Q: What is the target, and where is the site?

A: It is a bacterial MPN domain-containing protein. The site spans exposed strands and the helices and loops around them.

Q: Here are the target and the starting 85-residue minibinder.

Target: MVAEGPEVVSYGSDAISPEAAYACLRPVLDDRPTEEFWVLLLDGRHRVLGLAQVTVGTLTASLVHPREVFGPAIRLGAAGLIVAHNHPSGDPEPSTEDLEVTRRLLEVGKLVGIPLLDHLVMGDGSFVSLRRRMGF

Starting binder: DEERERELLRALLRAASAGDEAEAERRQRELRAFLLANGFADFTMLDKEEYRRASRREPFDFVIVPPRRPGDPRPPFFVLFRRRQ

Predicted complex (target, then binder):
């Protein structure tokens, strides 16, 4: 069998760039009228393996559960992940709940060995990096 | 096993990211054969509009979107895995 095919889209070589992550997420999250929660799945060199949506399969509001975030990550063999959600209001200021979810995902990431590298809160043409805001 | 599924899925995502239609078709067939042989639920390749319609109407296990370089003019597509029936 021939070696693996073409390269996966690279996110960056040395550091996690919230700006680059934001650019990768815009095509799936930018114009959504409801809140959606997405995962950017990364390999050990911080190259993007793919994007997965977490808040799926319901017509009602749903809570972000770690199993929904880490399931796709485990299935793809991700070495790390960045999560993002949008505020349809256009205001990227994180809520108390956003901070709480981030802390929970940080804890679970340490336990399963797939660290959460950032959480982006996306507004209308803007975002807030919770890594930068919270200092992790 | 799980490692083999991971390898097949990653190969499909890489081919799709590169826009290599012939390779993506081969990888779809491989993954589908693997899933069928192991009794797992199938997947569907959807464009954005198809995904948005499907996601409003019924639950699914998860979706993965192959990564795109910034500025890539090609529309994204969605690999939708359905829940077991």
């Amino acid at each position: 069998m021939v070696a693996e095919g073409p390269e996966v889209v690279s996110y960056g070589s040395d550091a996690i760039s919230p700006e680059a992550a934001y650019a990768c997420l815009r095509p799936v999250l930018d114009d959504r009228p409801t809140e959606e929660f997405w995962v950017l799945l990364l390999d050990g060199r911080h190259r993007v393996l793919g994007l997965a949506q977490v808040t799926v399969g319901t017509l009602t509001a749903s809570l972000v559960h770690p199993r929904e975030v880490f399931g796709p990550a485990i299935r793809l063999g991700a070495a790390g992940l960045i999560v993002a959600h949008n505020h349809p209001s256009g205001d990227p200021e994180p809520s108390t709940e956003d901070l709480e979810v981030t802390r929970r995902l940080l804890e679970v990431g340490k336990l399963v060995g797939i660290p959460l590298l950032d959480h982006l809160v996306m507004g209308d043409g803007s975002f807030v990096s919770l890594r930068r805001r919270m200092g992790f | 096993d799980e490692e083999r599924e991971r390898e097949l899925l990653r190969a499909l995502l890489r081919a799709a990211s590169a826009g290599d239609e012939a390779e993506a078709e081969r990888r779809q067939r491989e993954l589908r054969a693997f899933l069928l042989a192991n009794g797992f639920a199938d997947f569907t390749m959807l464009d954005k509009e198809e995904y948005r319609r499907a996601s409003r109407r019924e639950p699914f296990d998860f979706v993965i979107v192959p990564p795109r370089r910034p500025g890539d003019p090609r529309p994204p597509f969605f690999v939708l895995f359905r829940r077991r029936q």

How are mutations judged?

A: Each trial is compared with the current lead, initially the starting binder. All structures and binding outcomes are computed predictions, and none has been measured.

Q: Trial 1 makes E2->R in the binder's first helix and S55->Q in its third. Neither original residue has a steady target contact. What happens?

A: The modelled interface improves, and this becomes the current lead. Q55 hydrogen-bonds to target Q53, while R2 finds no steady partner. Glutamine's longer reach may explain the gain, though the two mutations are not separated.

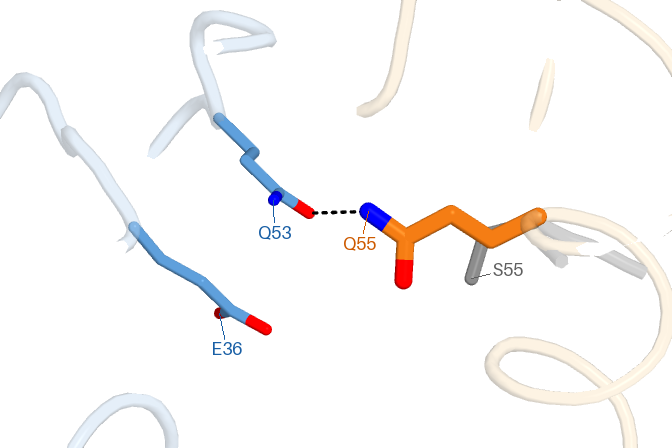
S55->Q near target E36 and Q53, with the old side chain gray, the new one orange and target residues blue. Dashes in these pictures mark polar contacts in a single prediction; a bond that most other predictions lack is treated as absent in the text.

Q: Trial 2 combines Q55->N, at that hydrogen bond, with P67->W, where a loop proline rests against target P6, V48 and L49.

A: The pair is predicted to be very damaging, with no reliable placement of the binder. Asparagine may fall short of its partner, or tryptophan may crowd the proline's niche.

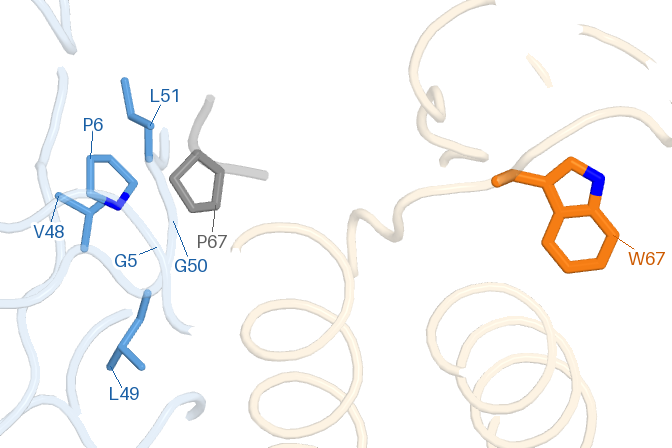
P67->W with target P6, V48 and L49.

Q: Trial 3 pairs P67->I with R14->M. Binder R14, in the first helix, contacts target A3.

A: It ranks far lower, and the binding arrangement becomes uncertain. Isoleucine is hydrophobic but lacks the ring that may shape this loop. R14->M could also contribute.

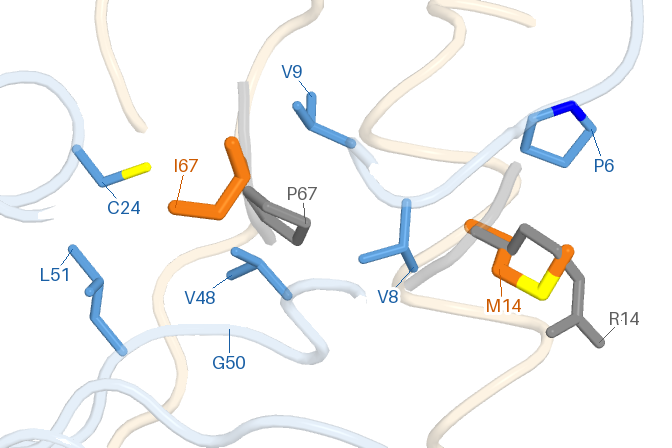
P67->I and R14->M with target P6, V48 and L51.

Q: Trial 4 changes two loop residues without steady target contacts, R69->L and P76->I.

A: This is favored by the calculation and becomes the current lead. L69 meets target P6 and I76 meets target P27, although binder R10 stops resting against target L76. Covering exposed proline rings with nonpolar side chains plausibly helps, but either mutation could be responsible.

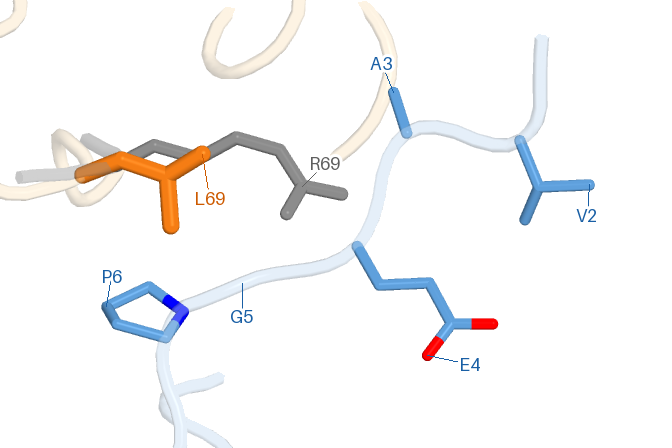
R69->L beside target residues V2 through P6.

Q: Trial 5 makes K48->P and R52->L in the third helix. K48 hydrogen-bonds to the backbone of target P27. R52 forms a salt bridge with target E36 and lies against the like-charged target R32.

A: The modelled interface deteriorates sharply, and no dependable complex emerges. Neither replacement can supply those polar bonds, and proline may also distort the helix.

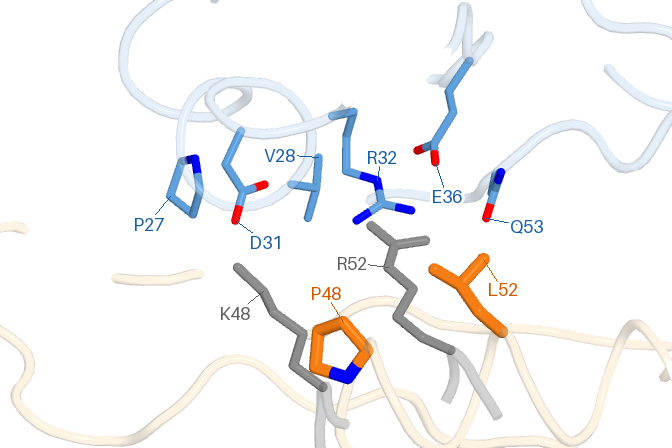
K48->P and R52->L with target P27, D31, R32 and E36.

Q: Trial 6 tries R6->L and D61->Y. In the first helix, R6 hydrogen-bonds to the backbone of target I74 and contacts target L76 and G77. Strand residue D61 grazes target R75.

A: It is strongly disfavored. The binder shifts, with L6 against target L49 and Y61 just reaching target T55. Binder F62 and V65 gain contacts, but L13 leaves target L76. Losing a backbone hydrogen bond and a negative charge near target R75 may unsettle the alignment.

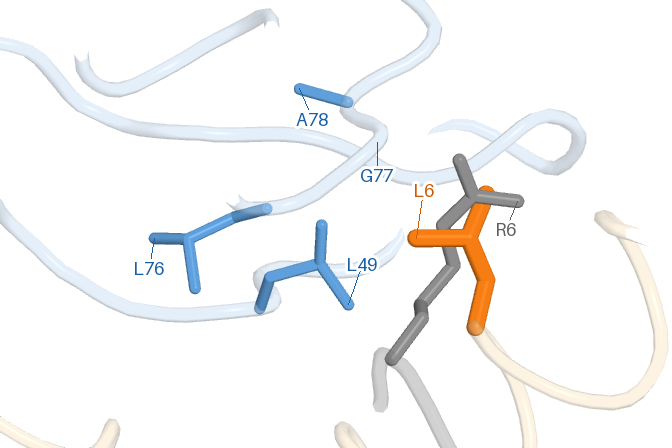
R6->L with target L49, L76 and G77.

Q: Trial 7 has V63->F, at a strand residue touching target Q53, and P67->Y, at the proline beside target P6, V48 and L49.

A: It ranks much lower, without a trustworthy docking arrangement. Either aromatic ring may be too large for its position.

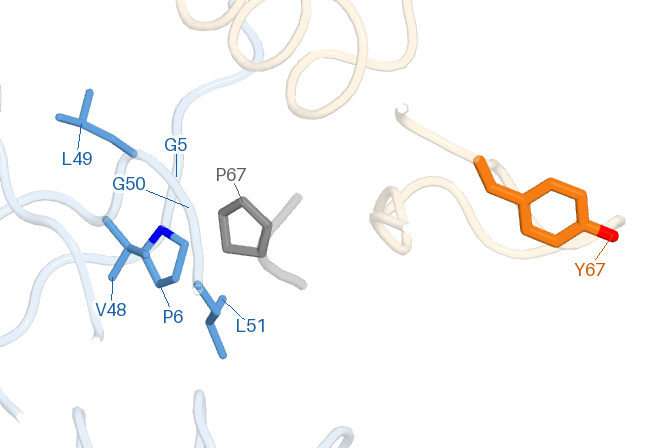
P67->Y with target P6, V48 and L49.

Q: Trial 8 makes L9->G and I64->F. Helical L9 contacts target L76, and strand residue I64 contacts target A52.

A: The predicted damage is large, and the binder has no well-defined position. Glycine removes a hydrophobic side chain and tends to weaken helices, while phenylalanine may not fit the isoleucine's space.

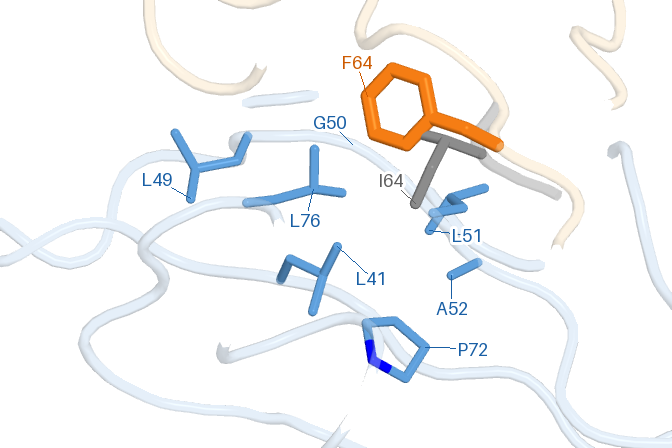
I64->F with target L41, A52, P72 and L76.

Q: Trial 9 revisits R52->L, now with Q55->V. The original residues bond to target E36 and Q53, respectively.

A: The calculation strongly disfavors it. The binder moves, L52 only brushes target R32, and V55 has no steady contact. This polar patch seems to need bonding partners, even if that puts two arginines close together.

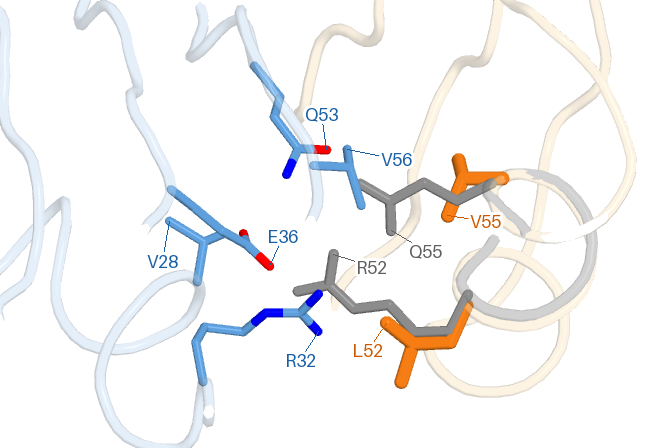
R52->L and Q55->V with target R32, E36 and Q53.

Q: Trial 10 is E25->D, at a second-helix residue with no steady target contact.

A: It is predicted to be tolerated, ranking about the same, and is not carried forward. D25 also makes no steady contact, as might be expected of a conservative change away from the site. Binder F81 gains a contact with target R75, to no evident benefit.

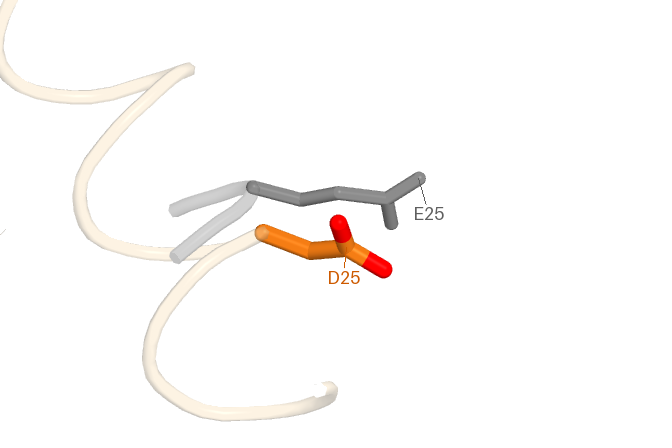
E25->D, with no target residue close enough to draw.

Q: Trial 11 combines R14->E with the reversion I76->P. R14 lightly touches target A3, and I76 lies against target P27.

A: The modelled interface deteriorates greatly. E14 skims target V2 and A3, and P76 keeps only slight contact with target P27, though binder P67 and R68 gain contacts. Reduced cover of P27 may matter, as may placing glutamate near the target's acidic N-terminal stretch.

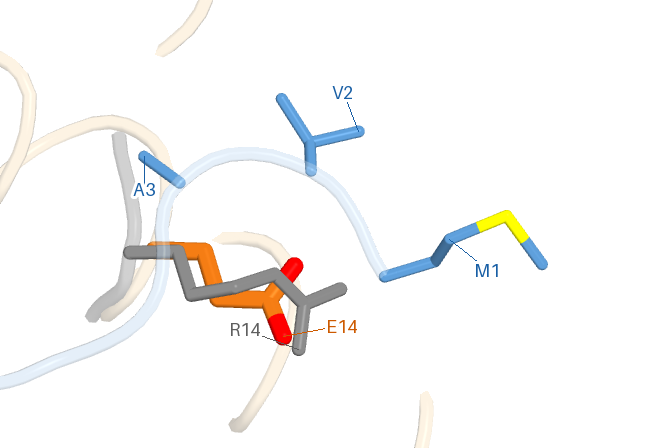
R14->E with target M1, V2 and A3.

Q: Trial 12 makes I64->K, next to target A52, and P67->F, next to target P6, V48 and L49.

A: It ranks far lower, and the prediction settles on no clear complex. Lysine may bury a charge on a nonpolar surface. Every replacement of binder P67 has fared this way, though always alongside another mutation.

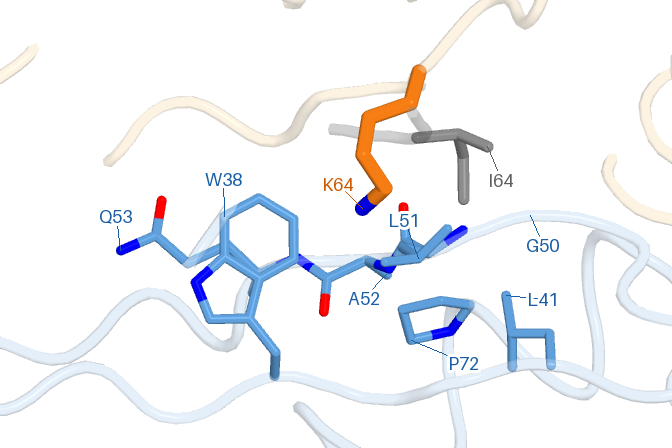
I64->K with target L41, A52 and P72.

Q: Trial 13 is L35->Y in the second helix, where the leucine has no steady target contact.

A: It is predicted to be advantageous and becomes the current lead. Y35 itself only grazes target R75, but binder E5 and L9 now nestle against that arginine. Binder P75 takes over target P27 from I76, and binder F78 leaves target W38. This single mutation earns the credit, perhaps by adjusting how its neighbors sit.

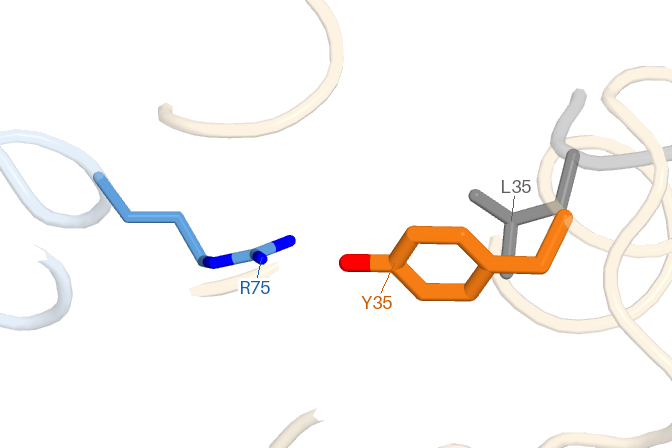
L35->Y with target R75.

Q: Trial 14 is F62->P. This strand phenylalanine contacts target P72, R75 and L76.

A: It is predicted to be severely damaging. P62 retains only target P72, and two salt bridges disappear: binder K48 to target D31 and binder D61 to target R75. The aromatic ring probably anchors this region, though proline may also disrupt the strand.

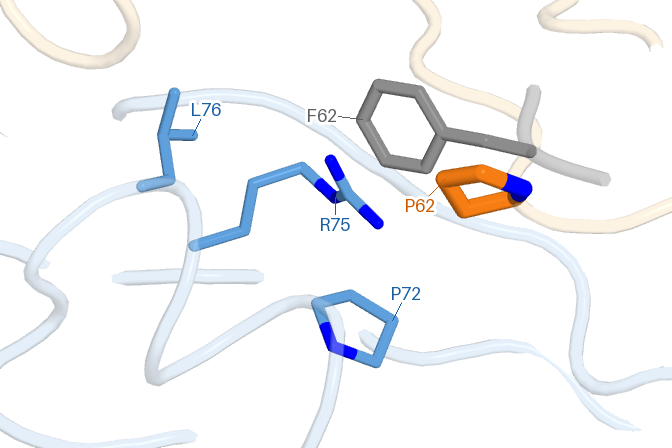
F62->P with target P72, R75 and L76.

Q: Trial 15 pairs R2->Q with P75->G. R2 brushes target I74, and loop residue P75 lies against target P27 and V28.

A: It is heavily disfavored. Neither new residue holds a steady contact, and binder F77 loses target V28 and W38, despite new contacts from binder R6, I76 and F78. Glycine may loosen the loop that positions F77, although R2->Q could share the blame.

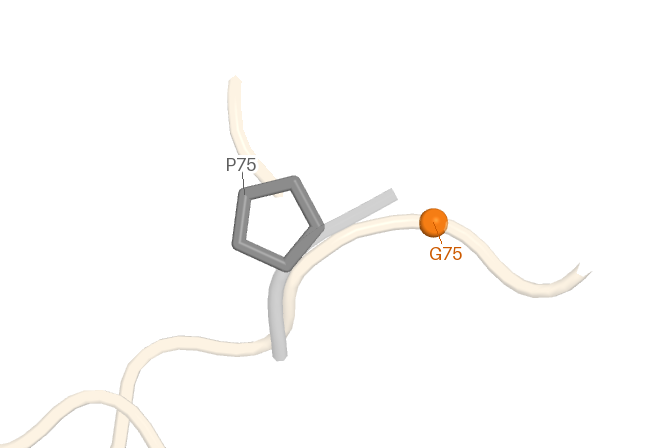
P75->G, with no target residue near enough to show.

Q: Trial 16 makes L9->W and R14->I. L9 contacts target R75 and L76, while R14 just reaches target V2 and A3.

A: It ranks far lower. In a shifted arrangement, W9 keeps only target L76 and I14 meets target G5 and P6. Binder Q55 gains a hydrogen bond to target E36, but binder P75 loses target P27 and V28, and F77 also loses V28. Tryptophan's bulk may displace the binder, though its effect is not isolated.

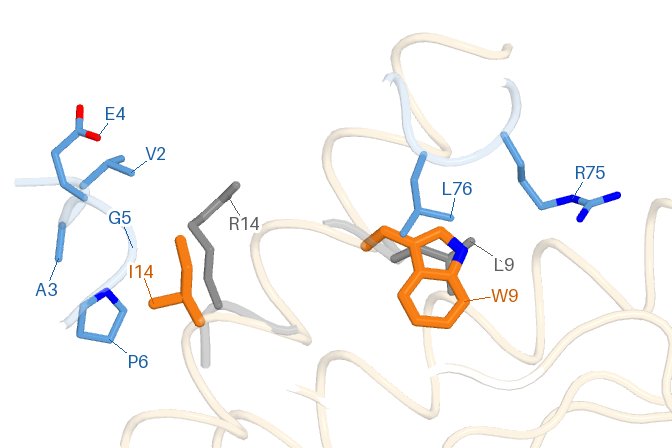
L9->W and R14->I with target G5, P6, R75 and L76.

Q: Which design ranks highest overall?

A: The one from trial 13, carrying E2->R, L35->Y, S55->Q, R69->L and P76->I. It ranks far above the start, with a confidently predicted interface.

Final binder: DRERERELLRALLRAASAGDEAEAERRQRELRAFYLANGFADFTMLDKEEYRRAQRREPFDFVIVPPRLPGDPRPIFFVLFRRRQ

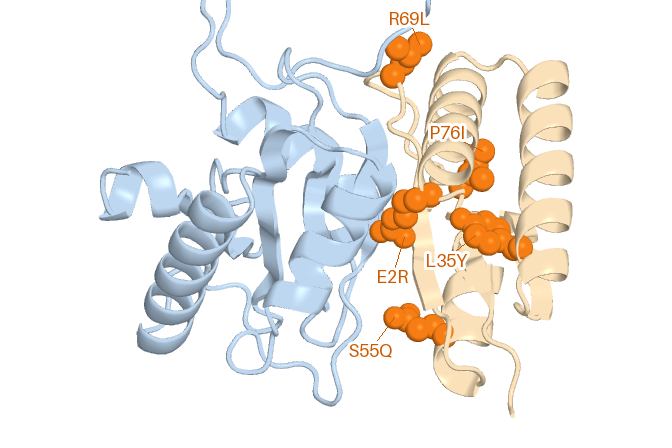
The final complex, with the target pale blue, the binder pale orange and side chains that differ from the start as orange spheres.

Q: What does this target want from a binder?

A: The predictions favor a hydrophobic center. Binder L9, L13, F62 and I64 surround target L76, while V65 pairs backbone to backbone with target L51. Compact P67 sits against target P6 and V48, and binder P75 and F77 cover target P27, V28 and W38.

Around this, they favor matched polar side chains. Acidic E5 and D61 flank target R75, with tyrosine preferred to leucine at nearby binder position 35. Basic K48 and R52 meet target D31 and E36, Y51 and Q55 hydrogen-bond to target Q53, and R6 and R10 engage target L76 and G77.

The calculation disfavors proline at binder position 62. Paired mutations suggest, less firmly, avoiding larger side chains at 9, 63, 64 and 67, charge at 64, glycine at 9 or 75, and nonpolar replacements at 6, 48, 52 and 55. The predicted gains come from changing residues with no steady target contact while keeping the established anchors.